# Tuning an antibody Fv against a DUF2141 protein

The target is a DUF2141 domain-containing protein from a marine sediment metagenome.

Target sequence: MSRWLLIALVGLLGWVPPAPSVSLRVQPRIAFVPVVWIVSVRVPPHPENRYLVIGYRMDGEDGWTTVSSMTLDGENERESPLGPRGREIRQTRPGSYTMLAQVKNGLGAVTAQDKARLRVLKWGG

Starting Fv, numbered sequentially along each chain: VH: QVQLVQSGAEVKKPGASVKVSCETSGYTFTDHEISWVRQAPGHGLEWMGWINPYSGNTNYAQKLQGRVTMTTDTSTSTAYMELRSLRSDDTAVYYCARDFDFDLDEYYWGQGTLVTVSS VL: DIQMTQSPSSVSASVGDRVTITCRASQGIIHNLAWFQHKPGKAPKLLIYAAFIRPSGVPSRFSGSGSGTDFTLTISSLQPEDFATYYCQQQYGQTFTFGQGTRLEIK

This is the structural model for those sequences.
């Protein structure tokens, strides 16, 4: 009753919740080794939000390195799940990377995602 | 191969809105962010904002918050920039630009769109 | 937004001269700085990114240096096609602000 009633009440009042979303911020996007990536994410409240998974991978490789994996309460969603200043990740290996953030519902389906491309450069070319 | 083709020049009155298009080709549209940059006559380059076509997320220059909206249409690989409540000092050449391609060692720009705001 | 300040605002120089343009960020940006050349009626052209890196096709007379807040673009031997306006752009934050530009004119 609570979830369906909330949807109906929002519709009756002319207010609808926005679609699930996630914003990923990483800085710097380009740096020489060693780099400290500052990773932050914003997840606006949504009643279907149940999981947030953030990871990165060097392009061309199979495996993901997990930055964070957590559960979400869609009604009390934190705007800064990684903290107000974000999470620091030290990277010493040159290459091109993709960082991916995914929000999932209670069935484990991805309902929102964001990505950033990152470049880590070696000194002296 | 990579091309960014912008819509044509526009003349607008103060208080109107303008929507400039940037049709892209030659790459996977959702893999790269699109920035918008303008230059008023006699002035320097001004970064306006960017959009990530993968997520639809945007970041706008603080000066333009509330007046600018950037969108994309992934079915046509086209980015849009809308500037509302136009003033005479919004007269400028507006550029779209795709972010740097480390594999191709290139930065790609549209040809520019002149927007003139006059009474 | 991170503010970028260029110096000088304009330079008069002759072909063959060595020209140095500086750019200062209002906060540290590590090496996240690009230099652009801009001529009227044309799109800006990338000369340097990551403070030091010259894309292929950019002449070797252009070089970049610096880190943190203070950056320099150097043109080692000025050519006729180099008369233009030069901009730095920080690419560190969530917004990518330009410096105000340096106009390079023929003496």
């Amino acid at each position: 009753m609570s979830r369906w009633l909330l949807i109906a009440l929002v519709g009756l009042l002319g207010w609808v919740p926005p679609a699930p979303s996630v914003s990923l911020r990483v800085q710097p996007r380009i740096a020489f080794v060693p780099v400290v990536w500052i990773v932050s994410v914003r997840v606006p409240p949504h009643p279907e939000n149940r999981y947030l998974v953030i990871g990165y991978r060097m392009d061309g490789e199979d495996g993901w390195t997990t930055v964070s994996s957590m559960t979400l309460d869609g009604e009390n969603e934190r705007e800064s799940p990684l903290g107000p200043r974000g999470r620091e990740i030290r990277q010493t290996r040159p290459g091109s990377y993709t960082m991916l953030a995914q929000v999932k519902n209670g069935l484990g389906a991805v309902t929102a995602q964001d990505k950033a491309r990152l470049r880590v450069l070696k000194w002296g070319g | 191969q990579v091309q960014l083709v912008q819509s044509g020049a526009e003349v607008k009155k103060p208080g109107a809105s303008v929507k400039v298009s940037c049709e892209t080709s030659g790459y996977t549209f959702t893999d790269h962010e699109i920035s918008w940059v303008r230059q008023a006559p006699g002035h320097g380059l001004e970064w306006m904002g960017w959009i990530n076509p993968y997520s639809g997320n945007t970041n706008y220059a603080q000066k333009l918050q509330g007046r600018v909206t950037m969108t994309t249409d992934t079915s046509t690989s086209t980015a849009y920039m809308e500037l509302r409540s136009l003033r005479s000092d919004d007269t400028a050449v507006y550029y779209c630009a795709r972010d740097f391609d480390f594999d191709l060692d290139e930065y790609y720009w549209g040809q520019g769109t002149l927007v003139t705001v006059s009474s | 937004d991170i503010q970028m300040t260029q110096s000088p605002s304009s330079v008069s120089a002759s072909v063959g001269d060595r020209v140095t343009i500086t750019c200062r960020a209002s906060q540290g940006i590590i090496h996240n700085l690009a230099w652009f050349q801009h001529k009227p009626g044309k799109a800006p052209k990338l000369l340097i990114y990551a403070a030091f890196i010259r894309p292929s096709g950019v002449p070797s007379r252009f070089s970049g240096s610096g880190s943190g807040t203070d950056f320099t673009l150097t043109i080692s031997s000025l050519q006729p096609e180099d008369f233009a306006t030069y901009y730095c752009q920080q690419q560190y934050g969530q917004t990518f602000t330009f410096g105000q530009g340096t106009r390079l004119e023929i003496k």

Every structure and outcome here is a computed prediction, not a measurement.

## Round 1: H:E33→Y / H:Y54→N

Both swaps fall in the heavy chain (H: and L: mark the binder's heavy and light chains, and target residues have no prefix). H:E33 in CDR-H1 forms a salt bridge with R29. H:Y54 in CDR-H2 lies across Q113, D114 and K115, hydrogen bonding to Q113.

By the model, this variant is far less likely to bind, and it cannot be placed reliably. Losing the charge pair, the aromatic cover or both could be responsible. The starting design remains the template, the running best on which new swaps are made.

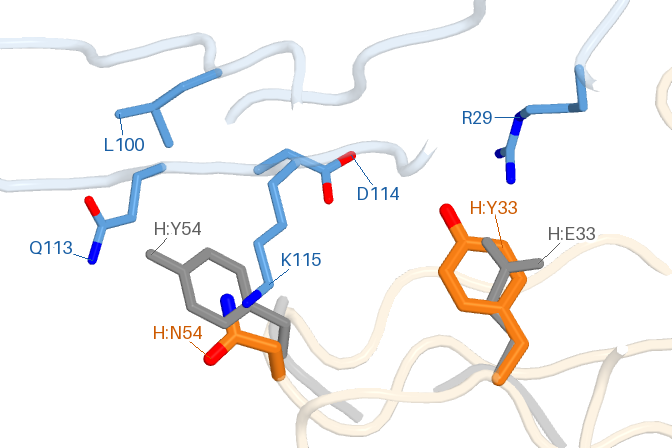
H:E33→Y / H:Y54→N laid onto the earlier pose, with old side chains gray, new ones orange, and target residues R29, L100 and Q113 to K115 blue. Dashes in these pictures mark polar contacts in a single prediction; only those that persist from model to model count as bonds in the text.

## Round 2: H:F102→E

In CDR-H3, H:F102 rests against I30 and R119. Glutamate comes out far behind in the prediction, with no dependable pose. An acid might seem a natural partner for arginine, but this site probably needs a broad nonpolar surface, and burying a charge beside I30 would be costly.

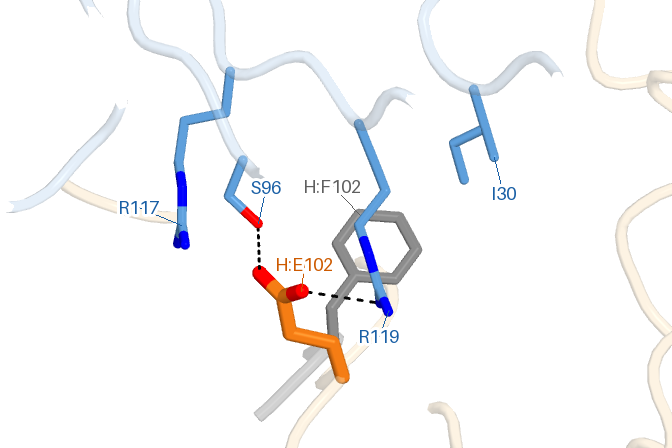
H:F102→E near the target's I30, S96, R117 and R119.

## Round 3: H:S55→G

H:S55 in CDR-H2 sits against D114 and hydrogen bonds to it. Glycine leaves the prediction essentially level, so the template keeps serine.

The glycine only grazes Q113, while H:Y54 gains contact with L100. That may offset the lost bond, or the bond may be dispensable because H:N52 and H:N57 also hold D114.

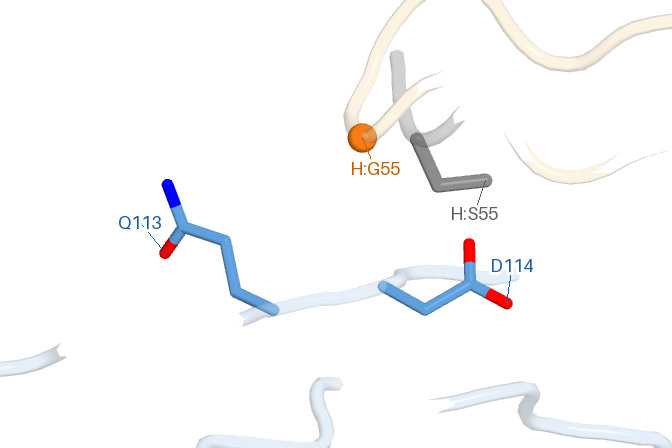
H:S55→G beside the target's Q113 and D114.

## Round 4: H:N57→L / L:N32→D

H:N57 in CDR-H2 touches S23 and hydrogen bonds to D114 and the V22 backbone. L:N32 in CDR-L1 bonds to the I30 backbone.

Together the swaps are predicted to destabilize the complex severely, leaving its arrangement uncertain. Neither leucine nor charged aspartate has a side chain that donates hydrogen bonds, a plausible cause, though their effects cannot be separated.

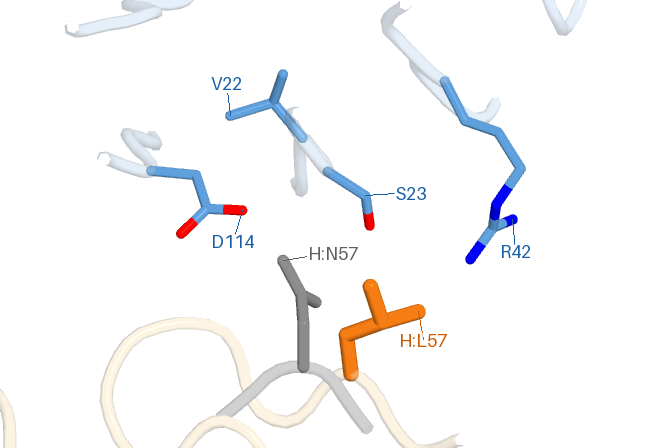
H:N57→L among the target's V22, S23, R42 and D114.

## Round 5: L:G93→S

L:G93 in CDR-L3 just brushes Q27. With serine, the Fv is predicted to bind much more tightly, and it becomes the template.

Serine also only brushes Q27, so its own contacts do not explain the gain. Elsewhere, H:F100 now meets I30. Replacing a flexible glycine may steady the loop and its neighbors.

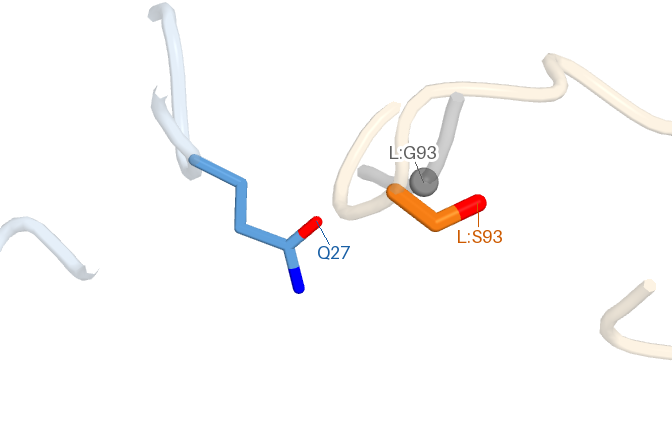
L:G93→S next to the target's Q27.

## Round 6: L:F52→W

L:F52 in CDR-L2 leans on two target aromatics, F32 and W123. Tryptophan falls far behind in the prediction and is dropped.

It touches the same two residues, leaving no obvious explanation. The larger ring may simply fit the patch less well.

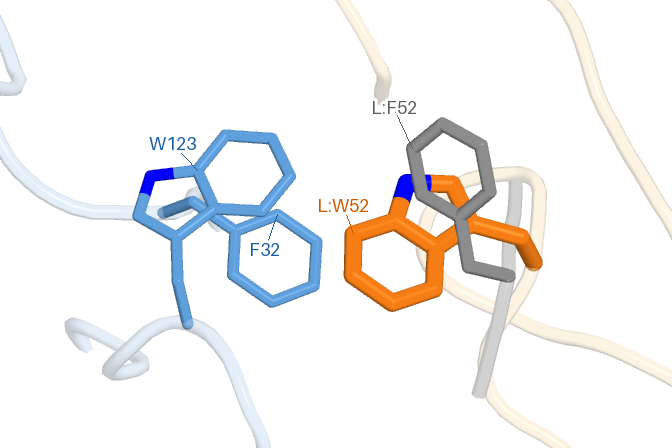
L:F52→W against the target's F32 and W123.

## Round 7: H:F100→R / L:S93→A

H:F100 in CDR-H3 presses on I30, and L:S93 lightly touches Q27. The pair of swaps is predicted to bind more weakly, so the template stands.

Arginine hardly reaches I30, while alanine still grazes Q27. H:F102 also loses contact with R117, and L:A50 with F32. A positive charge probably suits this hydrophobic, arginine-flanked spot poorly, but the missing serine hydroxyl could matter too.

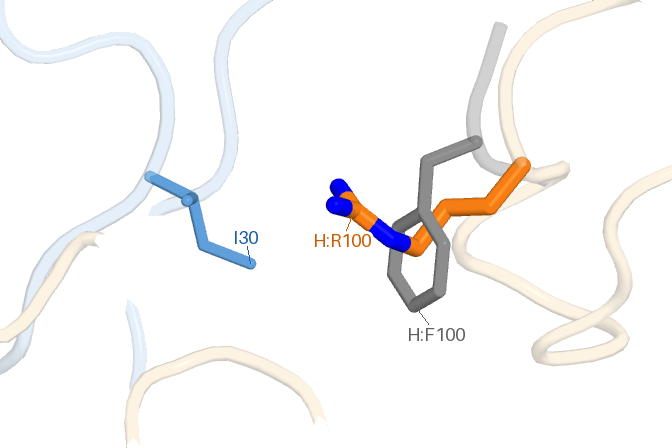
H:F100→R beside the target's I30.

## Round 8: H:Y54→H

This swap alone replaces the tyrosine that covers Q113 to K115 and hydrogen bonds to Q113. The model finds binding much less likely and settles on no reliable pose.

Histidine is aromatic too, but smaller and more polar. That suggests position 54 needs a sizable hydrophobic face.

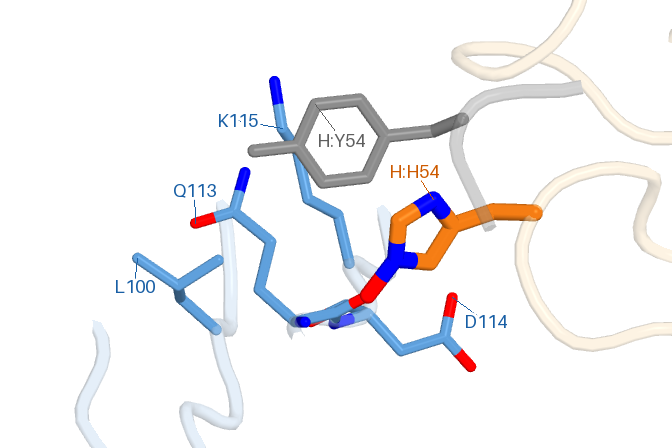
H:Y54→H with the target's L100, Q113, D114 and K115.

## Round 9: H:Y54→N / L:S93→T

The same tyrosine over Q113 to K115 becomes asparagine, while L:S93, at the edge of Q27, gains a methyl group. Predicted binding is far weaker, with no trustworthy placement, and neither swap is kept.

Given round 8, the small polar residue at 54 is the likelier cause, although threonine's effect is not isolated.

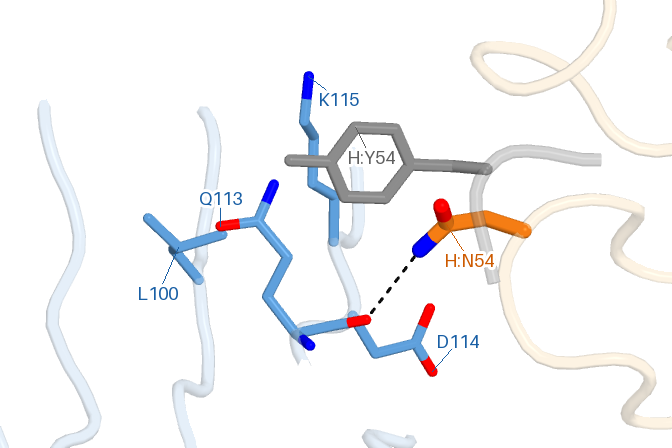
H:Y54→N facing the target's L100 and Q113 to K115.

## Round 10: H:H32→F

H:H32 in CDR-H1 lies against R117. Phenylalanine comes out ahead in the prediction and joins the template.

The new ring keeps that contact. A backbone hydrogen bond forms between H:D31 and R117, while one between H:F102 and R119 disappears. Phenylalanine may offer the arginine a better face for stacking or cation–π interaction.

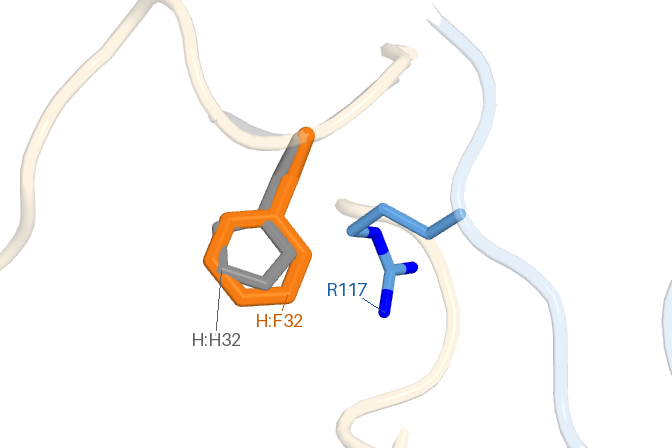
H:H32→F alongside the target's R117.

## Round 11: H:F102→Y

In the current template, H:F102 contacts I30, R117, L118 and R119. Adding a hydroxyl is predicted to destabilize the complex, so phenylalanine stays.

Tyrosine retains only I30 and R119, and H:F100 slips off I30. New contacts from L:Y49 to I30 and L:Y92 to Q27 apparently fail to compensate. As with glutamate, a polar group seems unwelcome here.

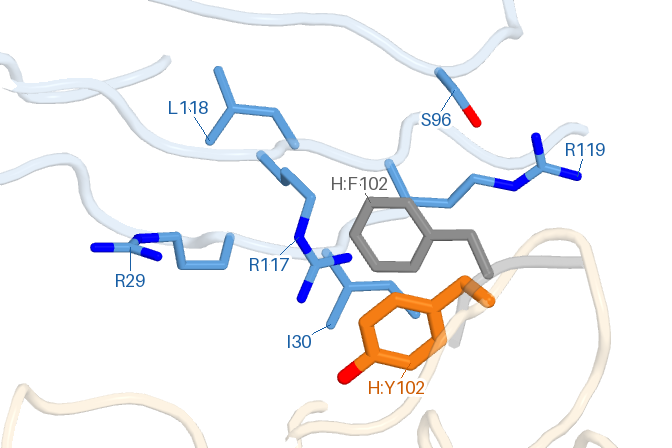
H:F102→Y amid the target's R29, I30, S96 and R117 to R119.

## Round 12: H:Y54→F / L:Q91→E

H:Y54, spanning Q113 to K115 and hydrogen bonded to Q113, loses its hydroxyl. L:Q91 in CDR-L3, which has no consistent target contact, becomes acidic. By the model, this variant is more likely to bind, and it takes over as the template.

H:F54 covers the same stretch plus L100, and L:E91 skims R29 and I30. H:N57 gains a hydrogen bond to S23, and L:F96 meets R29. Hydrogen bonds are lost from H:D31 to R117, H:N59 to R25, and L:Q94 to the V26 backbone. Better nonpolar packing, attraction to R29 or both may explain the gain; neither swap is tested alone.

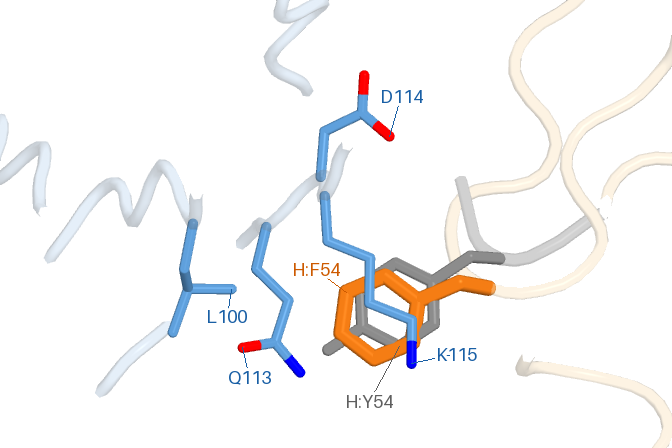
H:Y54→F over the target's L100 and Q113 to K115.

## Round 13: H:F54→V / L:E91→D

Both side chains shrink: H:F54, which covers L100 and Q113 to K115, and L:E91, which skims R29 and I30. The result is predicted to bind more weakly and is set aside.

Valine reaches only Q113 and K115, and H:N57 loses its bond to S23. Yet L:D91 forms a salt bridge with R29, H:E33 forms one with R117, and H:N59 regains its bond to R25. The lost ring plausibly outweighs these additions, though the paired swaps leave that open.

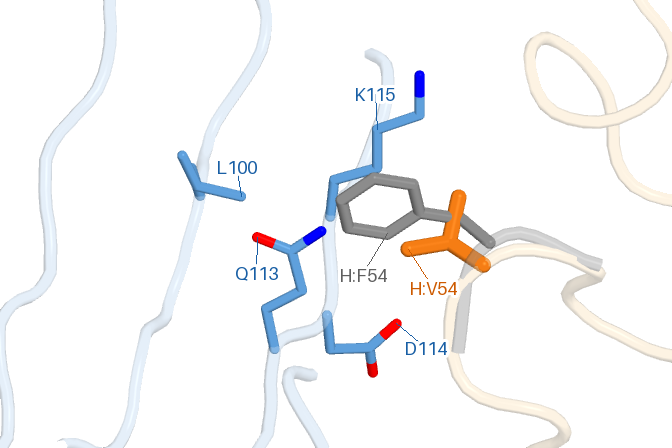
H:F54→V near the target's L100 and Q113 to K115.

## Round 14: L:A50→F

Little L:A50 in CDR-L2 nestles against the target's F32. Phenylalanine comes out behind in the prediction, leaving the template unchanged.

The ring reaches I30, A31, F32 and L121, but L:H31 loses F32 and W123, and L:N32 loses its bond to the I30 backbone. The added bulk seems to pry CDR-L1 away.

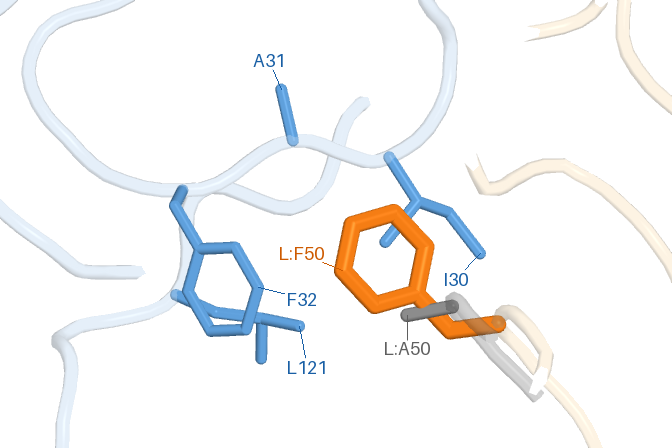
L:A50→F among the target's I30, A31, F32 and L121.

## What this target wants

The best design carries H:H32→F / H:Y54→F / L:Q91→E / L:G93→S and is predicted to bind much more tightly than the start, with a confidently modelled interface.

Final Fv: VH: QVQLVQSGAEVKKPGASVKVSCETSGYTFTDFEISWVRQAPGHGLEWMGWINPFSGNTNYAQKLQGRVTMTTDTSTSTAYMELRSLRSDDTAVYYCARDFDFDLDEYYWGQGTLVTVSS VL: DIQMTQSPSSVSASVGDRVTITCRASQGIIHNLAWFQHKPGKAPKLLIYAAFIRPSGVPSRFSGSGSGTDFTLTISSLQPEDFATYYCQQEYSQTFTFGQGTRLEIK

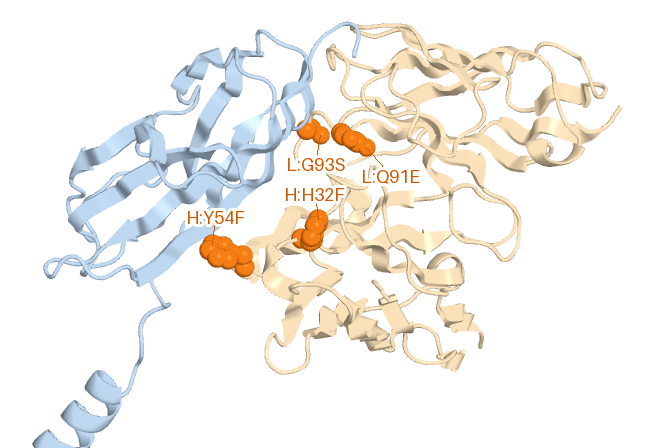
The whole final complex, with the target pale blue, the binder pale orange, and side chains that differ from the start as orange spheres.

The predictions favor phenylalanines laid over the target's strands: H:F54 on L100 and Q113 to K115, H:F32 on R117, H:F100 on I30, and H:F102 between I30 and R117 to R119. Around them, H:N52 and H:N57 hydrogen bond to D114, and L:N32 to the I30 backbone, while H:S55 can give way to glycine.

Acids meet the target's basic residues, with H:D31 at K115, H:D99 at R29 and R117, and L:E91 near R29. Elsewhere in the light chain, the model prefers serine to glycine at L:93, and a small L:A50 with L:F52 at the F32 and W123 patch.

The predictions argue against small or polar residues at H:54, added polarity at H:102, and extra bulk at L:50 or L:52. Paired swaps also caution, less firmly, against arginine at H:100 and against giving up H:E33, H:N57 or L:N32. New contacts appear to help little when they come at the expense of established packing.